Mutations in a nanobody against a photolyase/cryptochrome domain

The starting design is a nanobody that lays its CDR3 along a strand of its target, a photolyase/cryptochrome alpha/beta domain-containing protein from Protostomia. Every binding verdict here, like every structure, comes from computation rather than measurement.

Target sequence: MSAGTITCRRNKKMTKRSIHWFRKGLRLHDNPALLAACENAVDVKPIFILDPWFASNARVGVNRWRFLLQTLQNLDQSLKKYNSRLHVVRGTPGEVFPELFKQWETTHLTFELDIEPYAKVRDAAVKALSEKSGVEVMTFVSNTLYDTEK

Starting nanobody: QVQLVESGGGLVQAGDSLRLACAASGITISTYYIGWFRQAPGKEREYIARIDKYEDKTYYADSVKGRYTISRDNAKNTAYLQMNSLKPEDTANYYCAASKIVLIFGDREPFSYWGQGTQVTVSS

Numbering runs sequentially along each chain, without an antibody scheme. The binder's Val102 makes a backbone hydrogen bond with target Arg90, and its Ile104 and Phe105 do likewise with target Val88. Binder Ile101 sits between that strand and a neighbouring helix. On the helix, target Glu95 forms a salt bridge with binder Lys53, and target Glu99 hydrogen bonds to binder Ser112. Each trial modifies the best design so far, which we call the template.

Trial 1 puts threonine in place of Gly106, a CDR3 residue that only grazes target Arg85, Leu86 and His87. The variant is predicted to bind worse and is dropped. No reliable pose emerges, though a side chain that branches so near the backbone may suit this part of the loop poorly.

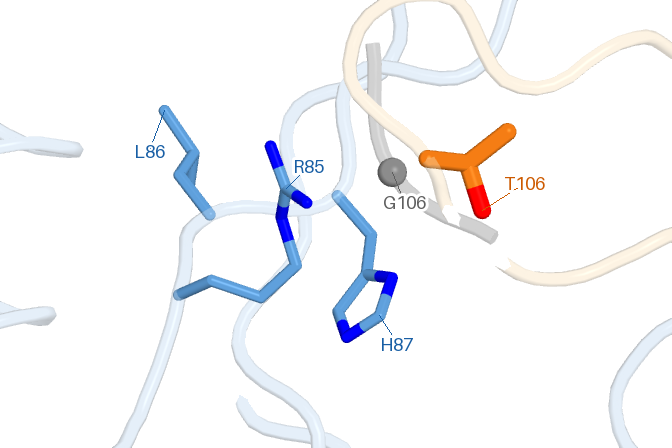
Threonine in place of Gly106 beside target Arg85, Leu86 and His87, with the old side chain gray, the new one orange and target residues blue. Each close-up shows one of several predicted models, with close polar atoms joined by dashes; the text counts only contacts that most of the models share.

In trial 2, isoleucine takes the place of binder Leu103, which rests against target Val89. Predicted binding is essentially unchanged, so leucine stays. Isoleucine keeps the Val89 contact, suggesting that either aliphatic shape serves, although binder Phe105 loses its packing against target Leu72.

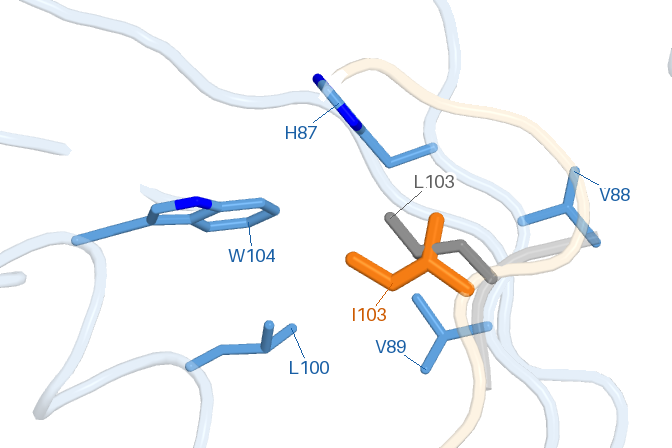
Isoleucine in place of Leu103, with target Val89, Leu100 and Trp104 among the residues drawn.

Trial 3 tries glutamate in place of Gly106, at the binder's glancing contact with target Arg85 through His87. It is predicted to bind about as well as the template, which stands. Glutamate forms a salt bridge with Arg85 and a hydrogen bond to His87, but binder Phe105 loses its packing on target Leu72 and Asp76 and its backbone bond to Val88. The gains and losses plausibly cancel.

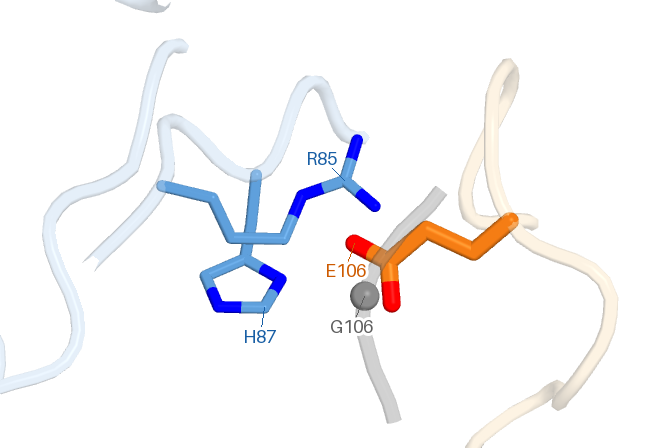
Glutamate in place of Gly106 near target Arg85 and His87, with the old binder laid onto the new pose.

Trial 4 moves to CDR2, with histidine in place of Tyr54, whose ring lies against target Pro52. Predicted binding hardly moves, and tyrosine is retained. Histidine finds no lasting contact, which suggests that the Pro52 packing contributes little in this template.

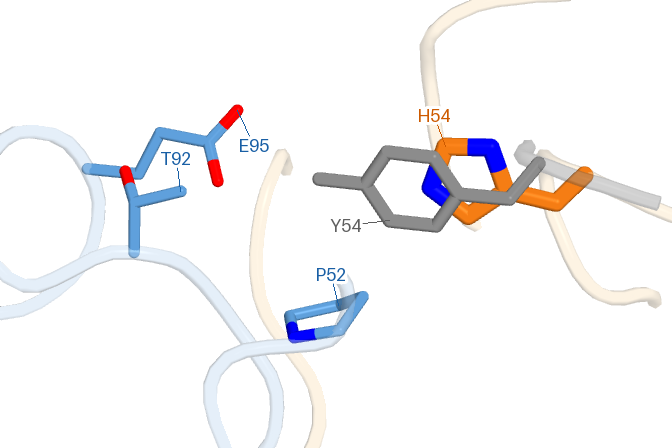
Histidine in place of Tyr54, with target Pro52, Thr92 and Glu95.

Trial 5 gives the binder lysine in place of Tyr54, proline in place of Glu55 and leucine in place of Asp107. The tyrosine touches target Pro52, the glutamate has no regular partner, and the aspartate brushes target His87. Together the mutations are predicted to weaken binding and are set aside. There is no dependable pose to inspect; proline could strain CDR2, but its effect cannot be separated from the others.

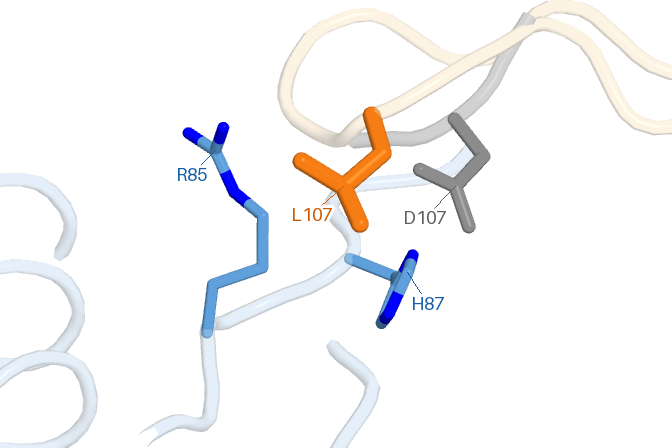
Leucine in place of Asp107, with target Arg85 and His87.

Trial 6 combines arginine in place of Lys53, methionine in place of Ile101 and serine in place of Gly106. The binder's lysine pairs with target Glu95, its isoleucine nestles among target Val89, Glu95, Val96, Glu99 and Leu100, and its glycine makes only slight contact. This variant is predicted to bind worse, so the template holds. Its pose is uncertain. Methionine may be too long for the hollow between strand and helix, though either companion mutation could be responsible.

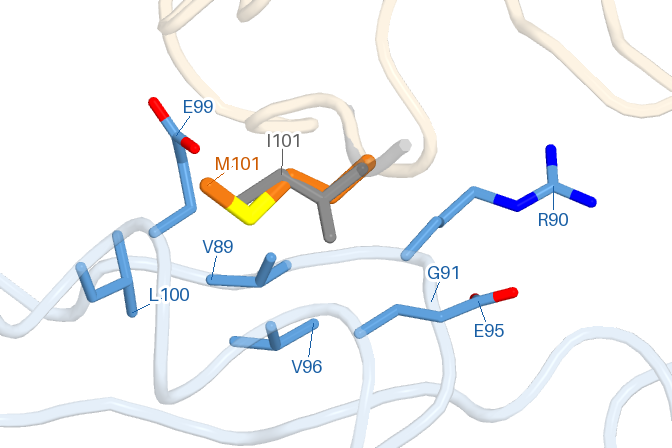
Methionine in place of Ile101, amid target Val89, Glu95, Val96, Glu99 and Leu100.

Trial 7 puts aspartate in place of binder Val102, whose backbone bonds to that of target Arg90. The mutation is predicted to weaken binding and is discarded. A charge pair with the arginine might seem attractive, but no convincing pose appears. Aspartate favors extended backbone much less than valine does, so it may unsettle the strand pairing.

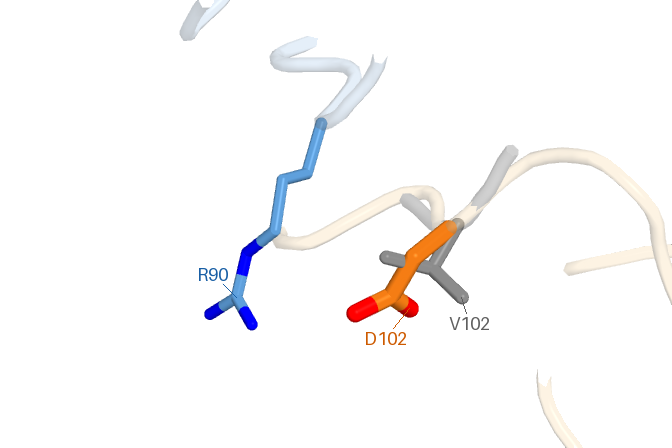
Aspartate in place of Val102, beside target Arg90.

Trial 8 sets isoleucine in place of Pro110, a CDR3 residue that just reaches target Gln103. The variant is predicted to bind better and becomes the template. Isoleucine packs against Leu100 and Trp104 on the target helix. Covering that hydrophobic surface probably outweighs the contact lost between binder Ile104 and target Leu50.

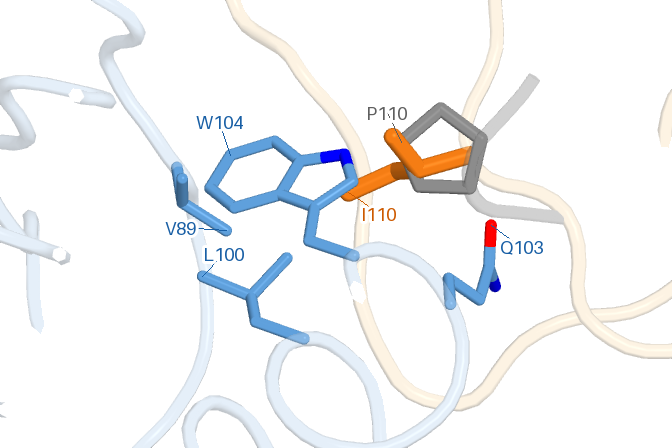
Isoleucine in place of Pro110, with target Val89, Leu100, Gln103 and Trp104.

In trial 9 the binder takes arginine in place of Lys53, aspartate in place of Glu55 and leucine in place of Ile101. The lysine bridges to target Glu95, the glutamate is unengaged, and the isoleucine fills the hollow by target Val89 and Val96. The combination is predicted to bind far worse and is not kept. No trustworthy pose explains it. As in trial 6, positions 53 and 101 change together, casting suspicion on both without distinguishing them.

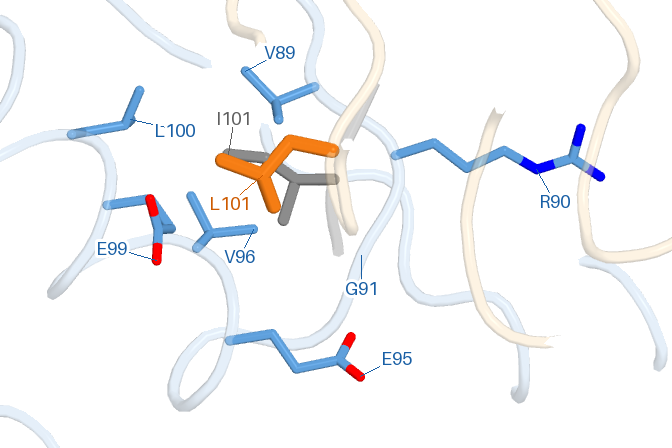
Leucine in place of Ile101, amid target Val89, Glu95, Val96, Glu99 and Leu100.

Trial 10 brings asparagine in place of Thr31, phenylalanine in place of Tyr33 and aspartate in place of Glu55. Of these binder residues, only the tyrosine has even a light hold on the target, at Arg90. The set is predicted to strengthen binding and is carried forward. Phe33 packs against Arg90 and Asp55 forms a salt bridge with it, while Asn31 has no settled contact. Binder Tyr54 also gains packing on target Arg90 and Gly91 and a hydrogen bond to Glu95. Surrounding the arginine with rings and negative charge is the likely benefit, though no single mutation can claim it.

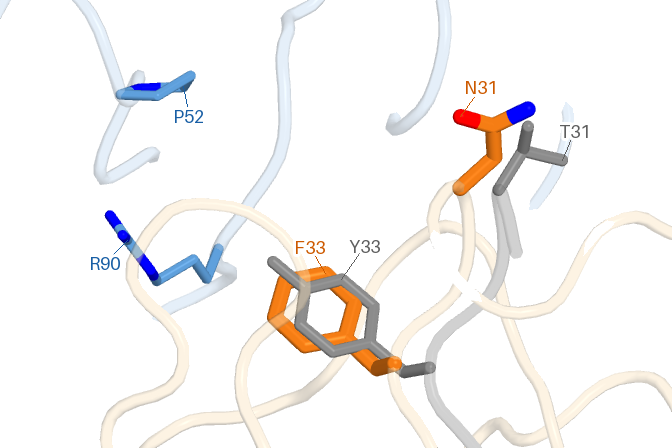
Phenylalanine in place of Tyr33 and asparagine in place of Thr31, with target Pro52 and Arg90.

Trial 11 tests valine in place of binder Ile101, which spans the hollow from target Val89 to Leu100. The variant is predicted to bind much as before, and isoleucine remains. Valine keeps target Glu95, Val96 and Glu99 but loses Val89 and Leu100. Its similar branching may preserve enough of the fit.

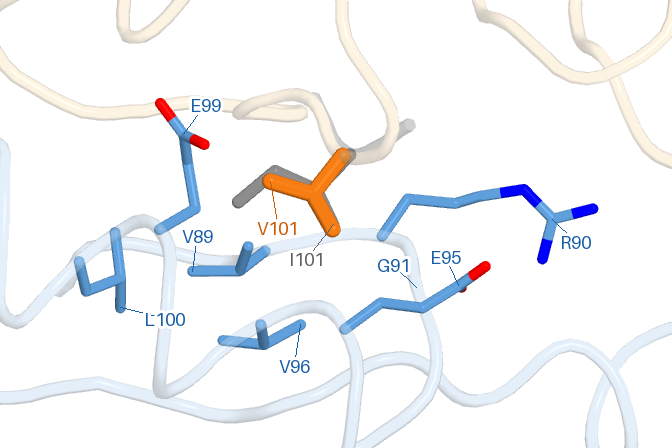
Valine in place of Ile101, with target Val89, Glu95, Val96, Glu99 and Leu100.

Trial 12 introduces glutamine in place of Phe33, asparagine in place of Lys57 and tyrosine in place of Gly106. The binder's phenylalanine lies on target Arg90, its lysine has no stable partner, and its glycine now makes a backbone hydrogen bond to target Arg85. These mutations are predicted to weaken binding greatly and are dropped. None of the new residues holds a contact, and despite some gains around Arg90, binder Phe105 loses its backbone bond to target Val88. Removing the ring and disturbing CDR3 may both contribute.

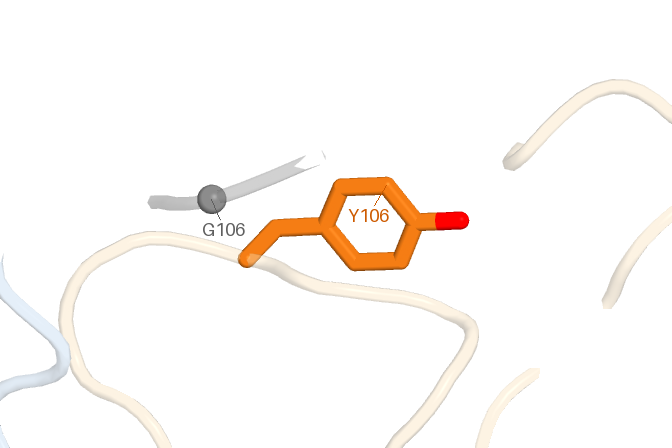
Tyrosine in place of Gly106, with the old binder laid onto the new pose and no target residue near enough to draw.

Trial 13 puts glutamate in place of binder Ser112, which hydrogen bonds to target Glu99. Predicted binding stays level, and serine is kept. The glutamate packs against Glu99 but brings like charges together, so the added contact may be offset by repulsion.

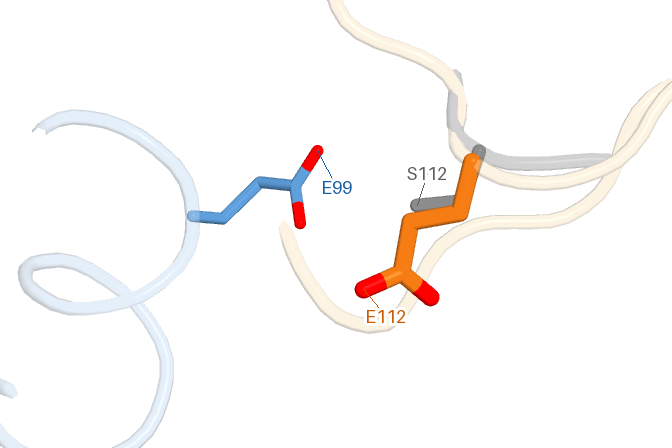
Glutamate in place of Ser112, beside target Glu99.

Trial 14 has lysine in place of Tyr54, valine in place of Ile101 and leucine in place of Asp107. The binder's tyrosine now engages target Pro52, Arg90, Gly91 and Glu95, its isoleucine fills the hollow, and its aspartate leans on target Arg85. The variant is predicted to bind far worse, leaving the template unchanged. It has no credible pose. Valine alone is tolerated, so the other mutations, shared with trial 5, are likelier causes; both make the binder more positive near target arginines.

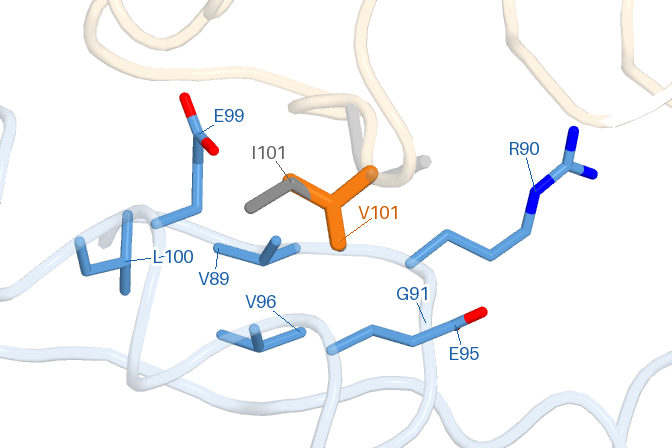
Valine in place of Ile101, shown against target Val89, Arg90, Glu95, Val96 and Leu100.

Trial 15 places tyrosine in place of Asp52, aspartate in place of Lys100 and glycine in place of Phe111. Binder Asp52 forms a salt bridge with target Arg90, while the lysine and phenylalanine skim target Glu95 and Gln103, respectively. The set is predicted to weaken binding sharply and is rejected. Without a firm pose, the lost salt bridge, an acid near Glu95 and a floppier CDR3 are all possible reasons.

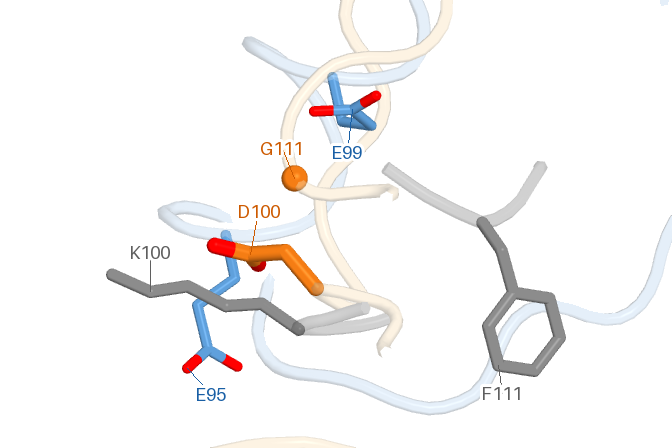
Aspartate in place of Lys100 and glycine in place of Phe111, laid onto the earlier design's pose, with target Glu95 and Glu99.

Trial 16 tries isoleucine in place of binder Phe105, which contacts target Leu72, Asp76, Leu86 and Val88. It makes no appreciable difference to predicted binding, so phenylalanine stays. Isoleucine retains only the packing and backbone bond with Val88, suggesting that the ring's longer reach is dispensable.

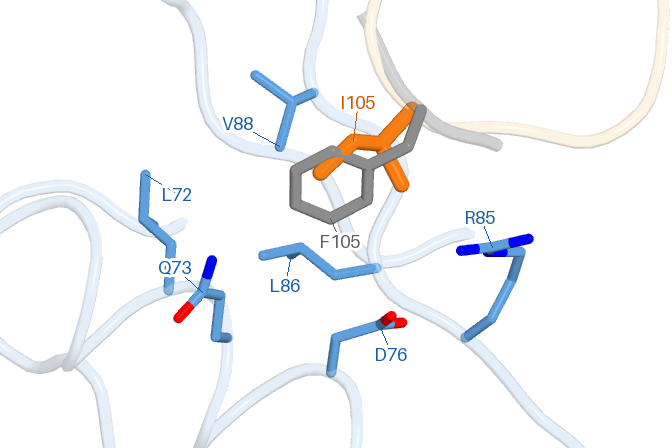
Isoleucine in place of Phe105, with target Leu72, Asp76, Leu86 and Val88.

Trial 17 puts leucine in place of binder Ile104, which lies against target Val88 and Arg90 and bonds to the Val88 backbone. The variant is predicted to bind better and becomes the template. Leucine keeps that bond and the Arg90 packing. Binder Phe105 trades its backbone bond with Val88 for one to target Arg85, and binder Leu103 leaves target His87. The loop may settle more comfortably, but the contacts do not clearly explain the gain.

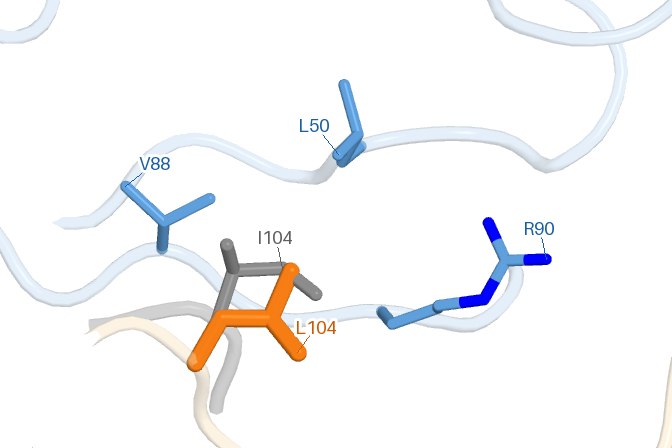
Leucine in place of Ile104, with target Leu50, Val88 and Arg90.

That variant, carrying Asn31, Phe33, Asp55, Leu104 and Ile110, is the best overall. It is predicted to bind far better than the starting design, with moderate confidence in the modelled interface.

Final nanobody: QVQLVESGGGLVQAGDSLRLACAASGITISNYFIGWFRQAPGKEREYIARIDKYDDKTYYADSVKGRYTISRDNAKNTAYLQMNSLKPEDTANYYCAASKIVLLFGDREIFSYWGQGTQVTVSS

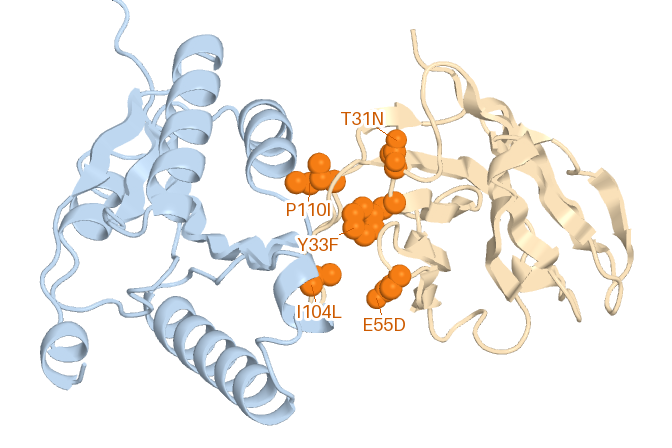
The final complex, with the target pale blue, the binder pale orange and side chains that differ from the start as orange spheres.

Against this target, the predictions favor a CDR3 that pairs with the strand from target Val88 to Arg90 and stays hydrophobic from binder position 101 to 105. Isoleucine or valine serves at 101, valine at 102, leucine or isoleucine at 103, and phenylalanine or isoleucine at 105, while leucine is preferred at 104. Isoleucine is favored over proline at binder position 110, facing the helix, where its contact in the final model is target Gln103.

The favored designs also surround target Arg90 with the binder's aromatic Phe33 and Tyr54 and acidic Asp52 and Asp55, while binder Lys53 pairs with target Glu95 and binder Asp107 with target Arg85. The predictions argue against aspartate at binder position 102 and threonine at 106. With less certainty about the individual mutations, they also disfavor combinations that change 53 and 101 together or strip rings and acids from around the target's arginines.